# Fitting a minibinder to 6-carboxy-5,6,7,8-tetrahydropterin synthase

This site on 6-carboxy-5,6,7,8-tetrahydropterin synthase from Pseudomonadota posed a problem of mixed chemistry. Its strands and loops set histidines and charges of both signs among small side chains and a few hydrophobic ones. A binder had to cover that surface without stranding polar groups away from water.

Target sequence: MEIFVKFDFAASRRLTKLPEAHPCSRVHGHTFEVQITLVGEVDPSTGFMVDFSFVEQKLDDVKAVVDHRYLNDINGLENPTTEILAQWLWQYLSRDLSTLTTISVQEHYSRGVTYRGD

Starting binder, 94 residues: RIVKADGLTIEIDEDDLDNVVVTNDKTGKTVTLSMELGKDYNEVDEDYAEILGVEAAAFSYDDSHDKSMAFIVVNKKTNLFIERDKDGVEVVTR

Backbone model:
Amino acid sequence: MEIFVKFDFAASRRLTKLPEAHPCSRVHGHTFEVQITLVGEVDPSTGFMVDFSFVEQKLDDVKAVVDHRYLNDINGLENPTTEILAQWLWQYLSRDLSTLTTISVQEHYSRGVTYRGD
Amino acid sequence: RIVKADGLTIEIDEDDLDNVVVTNDKTGKTVTLSMELGKDYNEVDEDYAEILGVEAAAFSYDDSHDKSMAFIVVNKKTNLFIERDKDGVEVVTR
């Protein structure tokens, strides 16, 4: 069984490893759309795989860290590419979500990254 | 409506949500932010940053939520977000 849960957050950032002429080397902002997937077996004694309220609480916890922040001021996000943000979110969430299988982060409706914990 | 945050004064006219007036309280210098909905841009405004005496000013439009957003980095520890939707303007500090 695969389940998904979504959240979003608004943040500003600058990318620190680009040439000065590149627009993303300057401060810019996005509303980031995040989707996680968890993959596991349905427990036959309860009929569910996970408690959505528990998952949503863990998403609320990480949202409180990143939402309305300048990402570069957060430990581990000093160069906050969308790829590094996805990896950072994985490290944060996988502590409590053992069945976490993917994180997708979209900085725009037409583009984003998917990270699988590698 | 008047919001004071981090040495800035943000003036919001509930009858003109397209224009948000921001003043540096120390210098008295003022800019008017264009917060018009439906403008698809993501811009850095170095002139606004200099006038306001802040580290950076950037603007984007959030299509998914129909929001115009201004991102103001006051200093390394202080961020000011000005968010406009169809119903109003909100100021968020972090």

All structures and outcomes here were computed, with each mutant judged by a prediction and none by experiment. Every substitution was in the binder, and each mutant was built from and compared with the parent, the best design up to that point.

## 1. S60D + V73R + K76P

This mutant was predicted to diminish binding sharply. In the starting design, binder V73 had packed on target Y70, while S60 and K76 only grazed target G29 and D73. The mutant could not be placed reliably, so its contacts offered no explanation.

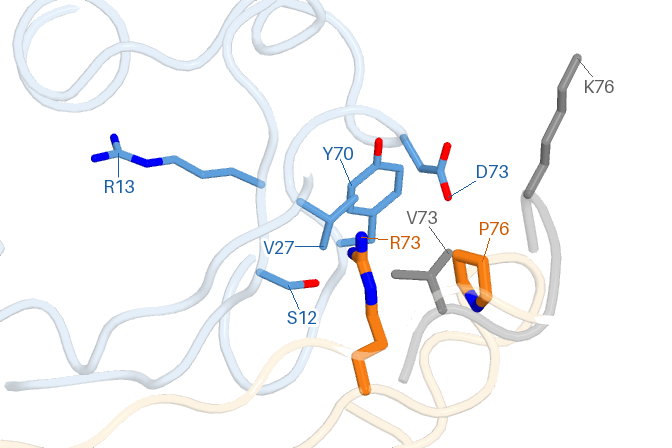
V73R and K76P on the parent's pose near target Y70 and D73, with old side chains gray, new ones orange and target residues blue. Only one of the repeated predictions is pictured each time, with dashes for its possible hydrogen bonds; only those that persist from model to model count as bonds in the text.

## 2. V73T + K76I + E83K

The modelled interaction got much weaker. Binder E83 had packed against target H68 and hydrogen-bonded to it, and lysine reversed its charge. Threonine also put a hydroxyl where valine had met target Y70. Either could have been costly, but no dependable pose emerged.

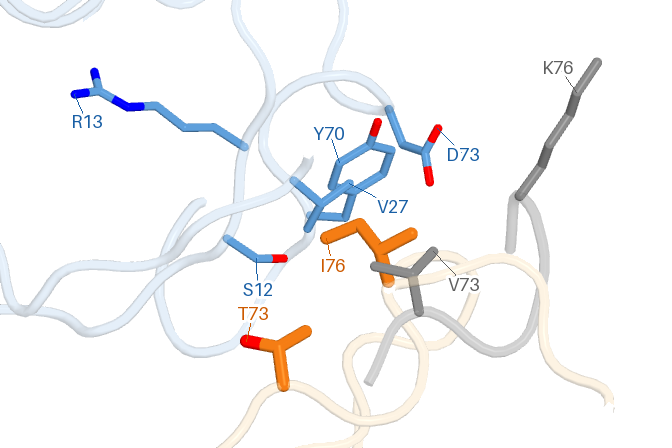
V73T and K76I on the parent's pose near target V27, Y70 and D73.

## 3. D63T + K76L + E83R

Predicted binding fell steeply, and the placement was uncertain. Binder D63 and K76 had made only marginal contact, so suspicion fell on replacing the carboxylate at 83, a hydrogen-bond partner for target H68, with a cation.

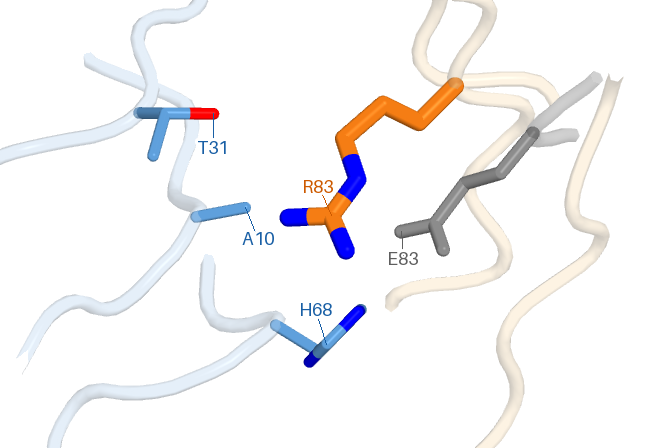
E83R with target A10, T31 and H68.

## 4. E46D + A58R + M69F

The modelled interaction got weaker. Binder A58 had rested on target V27, M69 had brushed target A10 and T31, and E46 had no regular partner. Bulkier residues at 58 and 69 may have crowded the interface, though there was no trustworthy pose to confirm it.

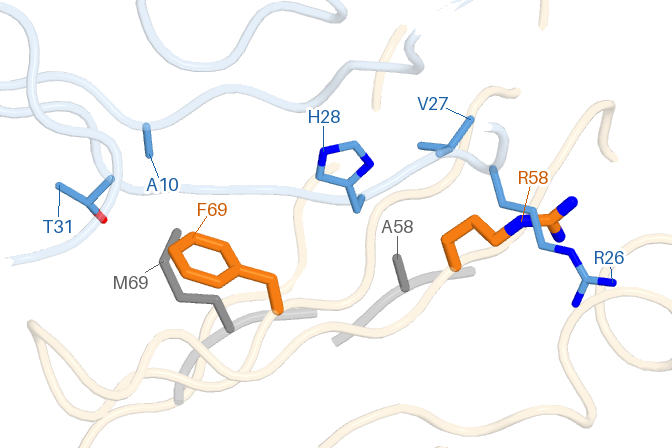
A58R and M69F with target A10, V27 and T31.

## 5. A56D + V73R + V92T

These substitutions were predicted to boost binding greatly, and the mutant became the parent. Binder R73 kept valine's packing on target Y70 and added a salt bridge to target D73. Arginine can do both because its charge sits at the end of a long aliphatic stem. Binder T92 still packed on target H68, while D56 had less contact with target V27 than alanine had.

Farther away, binder D62, D63 and S64 gained hydrogen bonds to the target, although F71 and N79 lost some packing. The salt bridge was a plausible contributor, but V73R had also been in mutant 1, so its value apparently depended on the accompanying substitutions.

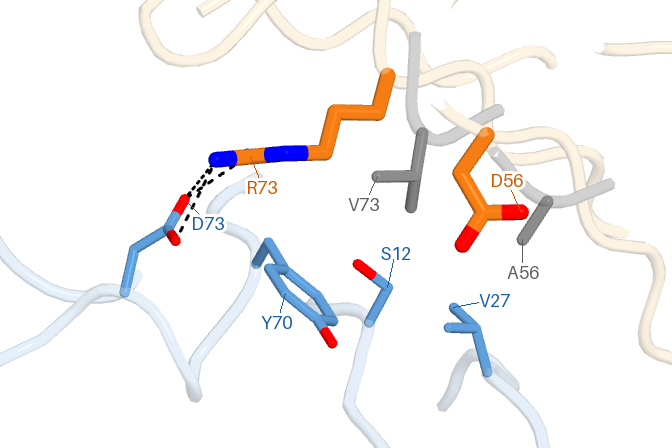
V73R and A56D with target V27, Y70 and D73.

## 6. E46R + A58S + S60D

The modelled interaction got stronger, and all three substitutions were carried forward. Binder D60 kept serine's hydrogen bond to the backbone of target G29 and added packing on target H28 and G29. Binder S58 stayed against target V27, D56 settled onto it, and R46 just reached it.

The closer fit along this loop may have outweighed the loss of binder D62's bond to the target T31 backbone. S60D, too, had been in mutant 1, which showed how poorly a combined result judges a single substitution.

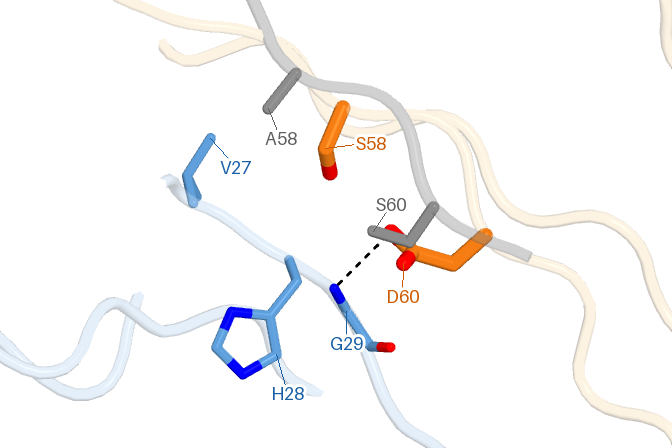
S60D and A58S with target V27, H28 and G29.

## 7. V22I + F59R + T93I

Predicted binding was essentially unchanged, and the parent was kept. None of these positions had lasting contact with the target, before or after. Binder D56 and S58 gained hydrogen bonds to the target V27 backbone while D60 lost its bond to target G29, apparently an even trade.

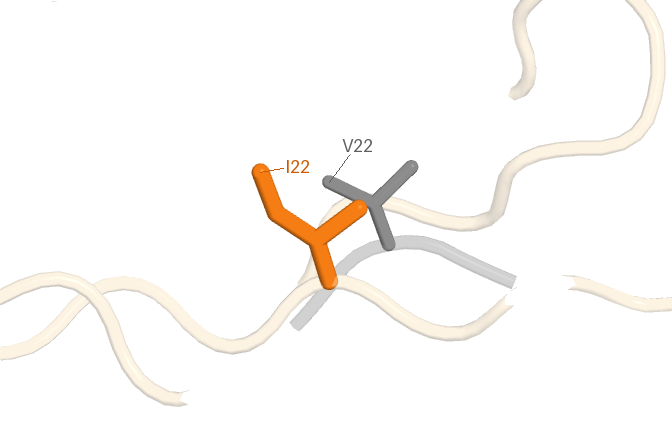
V22I, with no target residue close enough to be drawn.

## 8. D63G + H65Y + T92N

A large drop in binding was predicted. Binder H65 had packed on target T31 and E33 and hydrogen-bonded to E33, whereas tyrosine merely skimmed target Y109. Contacts at 63 and 92 changed little, but binder R46 came close to the like-charged target R26. Losing the compact imidazole's contacts seemed the likeliest cause.

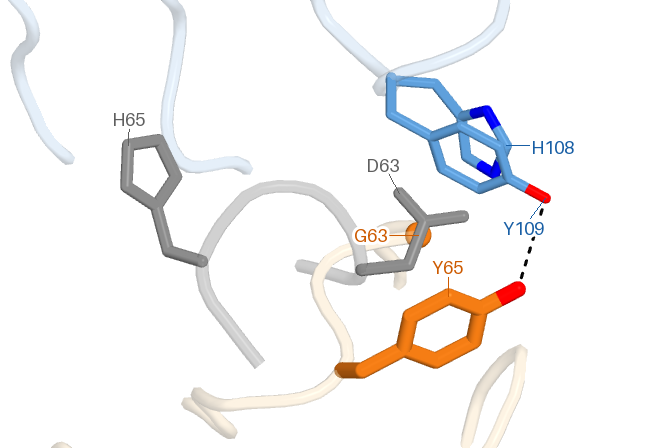
H65Y and D63G near target H108 and Y109, with the parent laid onto the new pose.

## 9. R46H + S58P + H65F

The modelled interaction became far weaker, with no reliable pose. Phenylalanine could not reproduce binder H65's hydrogen bond to target E33. Proline at 58, where serine had lain against target V27, also removed a backbone NH from a strand and may have distorted the sheet.

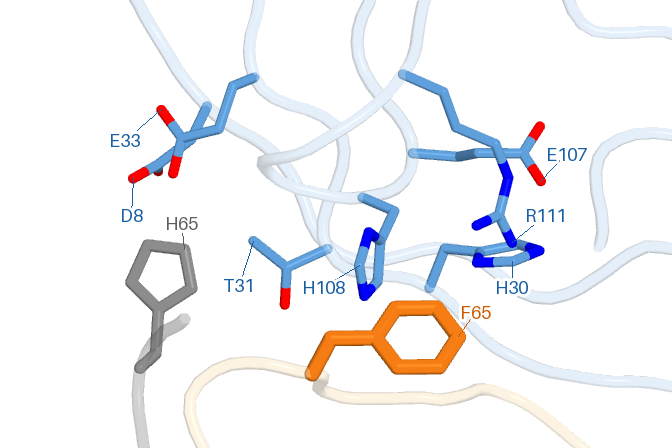
H65F on the parent's pose near target H30, T31 and E33.

## 10. D63N + K67Y + E83R

This combination was predicted to diminish binding heavily and could not be positioned with confidence. Binder D63 and K67 had been peripheral. As in mutants 2 and 3, a cation replaced the glutamate paired with target H68, strengthening the inference that this acid mattered.

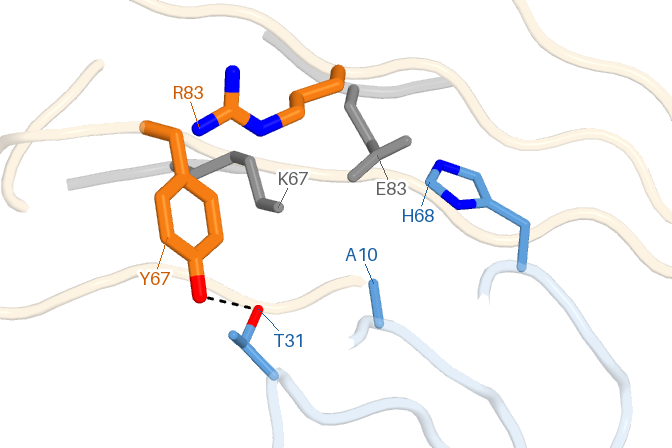
K67Y and E83R with target A10, T31 and H68.

## 11. S58N + R73F + R94D

The modelled interaction weakened greatly. Binder D94 turned a like-charge encounter with target R69 into a salt bridge, but gave up arginine's hydrogen bonds to the backbone of target A64 and D67. Binder F73 packed on target V27 and lost both Y70 and D73. The pose shifted, with N58 moving to target H28 and G29. The new ion pair evidently did not compensate.

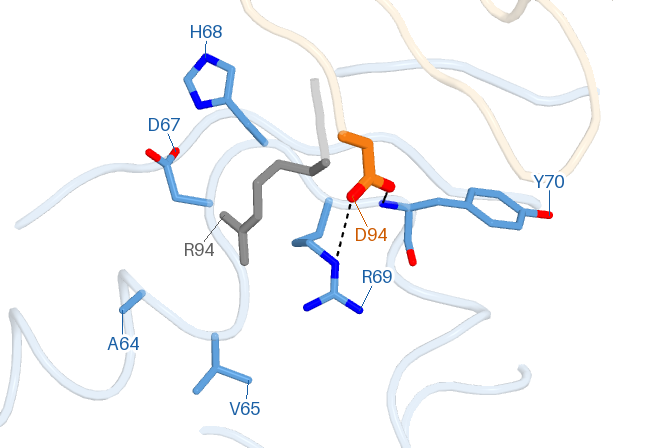
R94D with target A64, D67, H68 and R69.

## 12. D62Y + K67H + M69F

Binding was predicted to fall a long way. Binder F69 added packing on target A10, but Y62 lost aspartate's hydrogen bond to target T31, and H67 found no partner. Binder H65 also lost its hold on target T31 and E33. The polar contacts here were probably worth more than the extra aromatic packing.

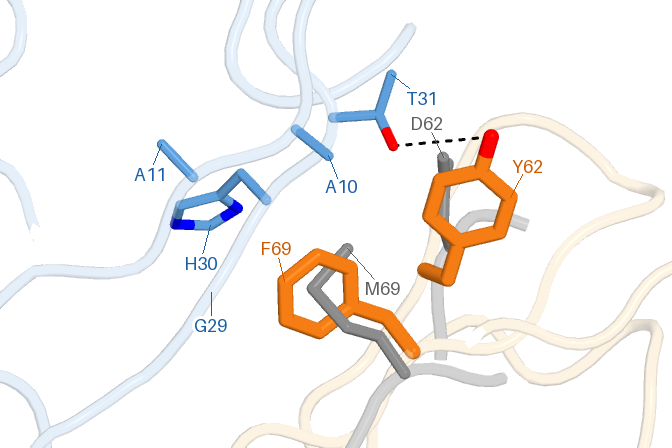
M69F and D62Y with target A10, G29 and T31.

## 13. D56S + F71L + E83K

The modelled interaction got much weaker, and no credible pose remained. Binder F71 had spanned target S12, V27 and Y70, a patch that leucine might cover less fully. D56 had also packed on target V27, and the charge at 83 was again reversed, so blame could not be assigned.

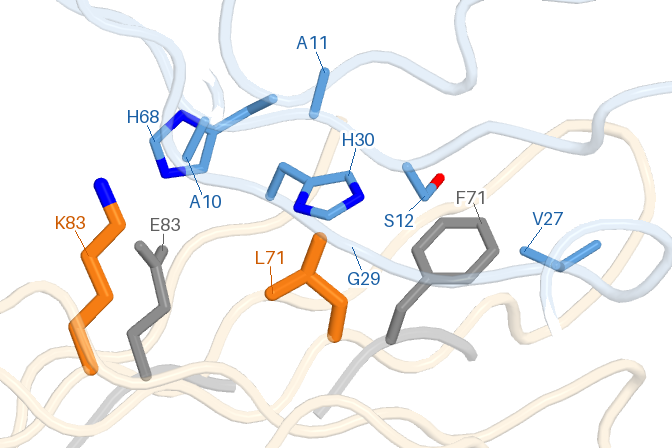
F71L and E83K with target S12, V27 and H68.

## 14. D62N + K76I + F81Q

Predicted binding diminished severely, and the binder took up a different pose. Its F81 had covered target A11, S12, H68 and R69, whereas glutamine hydrogen-bonded to the target G29 backbone. Binder N62 left target T31 for A10 and H68, and I76 landed on target Y109. The ring may have helped hold the original orientation.

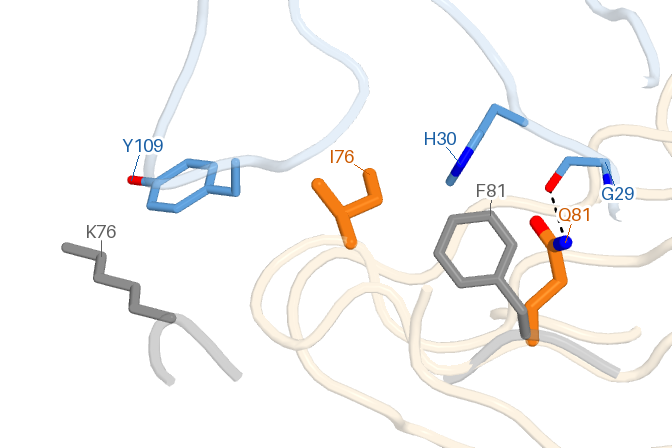
F81Q and K76I near target G29, H30 and Y109, with the parent laid onto the new pose.

## 15. K26D + S34P + S64R

This mutant was predicted to boost binding and became the parent. Binder S64 had only brushed target Y109, but arginine packed on target E33 and formed a salt bridge with it. Binder D26 and P34 made no regular contact.

Elsewhere, binder E55 and D56 gained salt bridges to target R14 and R26, while D60 traded target H28 and G29 for H30. Better charge pairing probably drove the gain, though indirect effects from 26 and 34 could not be excluded.

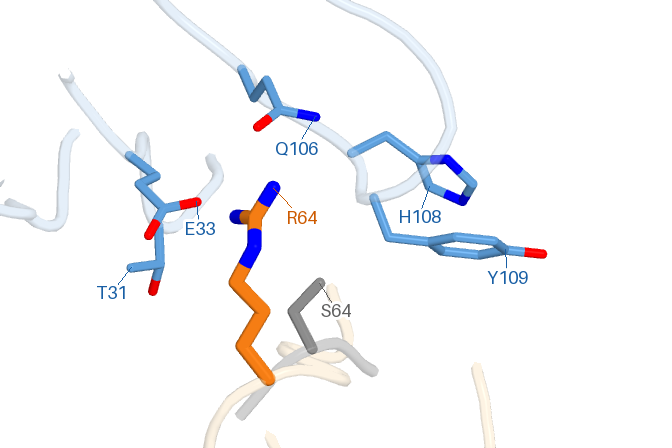
S64R with target T31, E33 and Y109.

## 16. E55H + D56I + R73D

The modelled interaction became far weaker, without a dependable pose. The substitutions removed the binder's salt-bridge partners for target R14, R26 and D73. Aspartate at binder position 73 would also have faced the target's own aspartate, so poorer electrostatics was a reasonable inference.

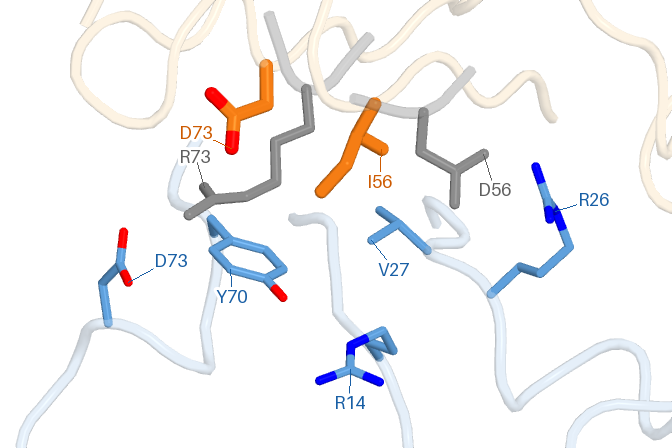
D56I and R73D with target R14, R26, V27, Y70 and D73.

## 17. D60V + R73Y + T92V

A steep loss of binding was predicted. Binder Y73 preserved packing on target V27 and Y70 and removed a like charge near target R14, but lost the salt bridge to target D73. Binder V60 gave up aspartate's hydrogen bond to target H30, while V92 still packed on target H68. Packing apparently could not replace the polar pairings.

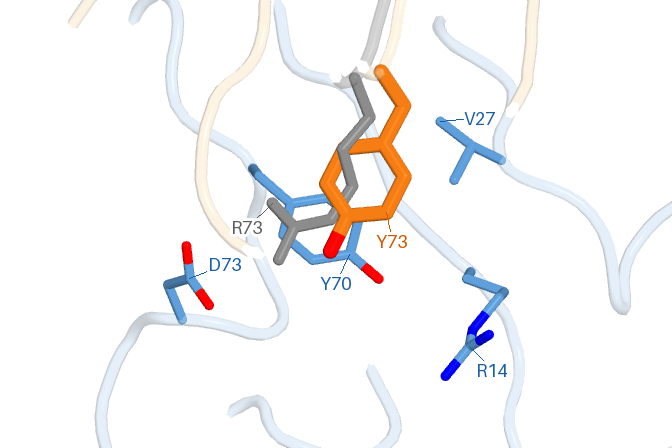
R73Y with target R14, V27, Y70 and D73.

## 18. E55Q + D62N + F81L

The modelled interaction weakened sharply, and the pose was uncertain. Amides replaced the binder acids that had engaged target R14 and T31, and leucine replaced the ring over target A11, S12, H68 and R69. Each substitution looked conservative, yet each altered an established contact.

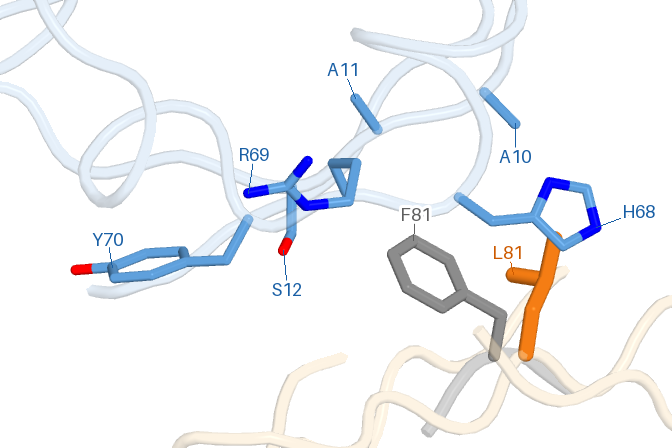
F81L with target A11, S12, H68 and R69.

## 19. R64K + F81I + E83N

These substitutions were predicted to diminish binding greatly. Binder K64 kept the salt bridge to target E33, and N83 kept a hydrogen bond to target H68, but both lost their packing. Of phenylalanine's partners, I81 retained only target H68. With those polar links intact, reduced surface coverage was the likelier explanation.

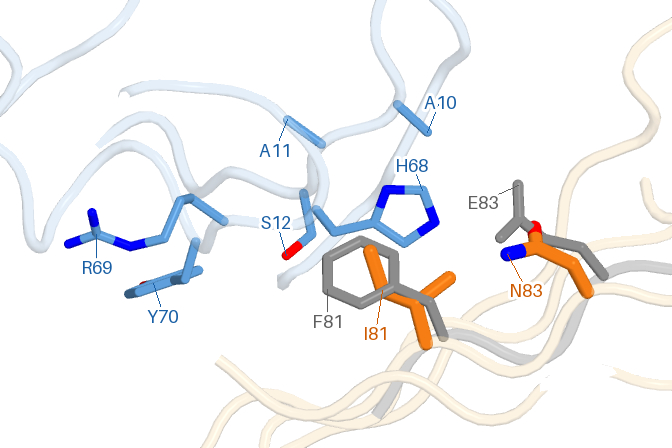
F81I and E83N with target A11, S12, H68 and R69.

## The resulting design

Mutant 15 was the best overall, combining the substitutions of mutants 5, 6 and 15. Its interface was modelled with confidence, and its predicted binding was far stronger than that of the starting design.

Final sequence: RIVKADGLTIEIDEDDLDNVVVTNDDTGKTVTLPMELGKDYNEVDRDYAEILGVEDASFDYDDRHDKSMAFIRVNKKTNLFIERDKDGVEVTTR

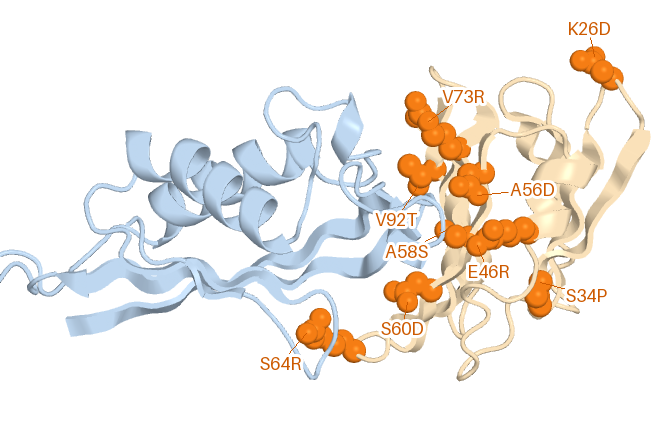
The whole final complex, with the target pale blue, the binder pale orange and side chains that differ from the start as orange spheres.

## What the target wants

No substitution was tested alone, so these preferences were inferred from combinations. The predictions favored an aromatic center, with binder F71 against target S12, G29 and H30, and F81 across target A11, S12, H68 and R69. Binder E83, T92 and R94 surrounded target H68, with glutamate supplying both a hydrogen bond and packing.

Around that center, the predictions favored matched charges. Arginines at binder 73 and 64 both packed and paired with target D73 and E33, while acids at 55 and 56 met target R14 and R26. Small polar residues suited the stretch between, with binder S58, D60 and D62 bonding to the target V27 backbone, H30 and T31. Binder H65 ended up bonded to target D8.

The predictions argued against a cation at binder 83, loss of the ring at 81 and replacement of the acid at 62. They also disfavored tyrosine or phenylalanine at 65 or 73, where a ring displaced a polar pairing.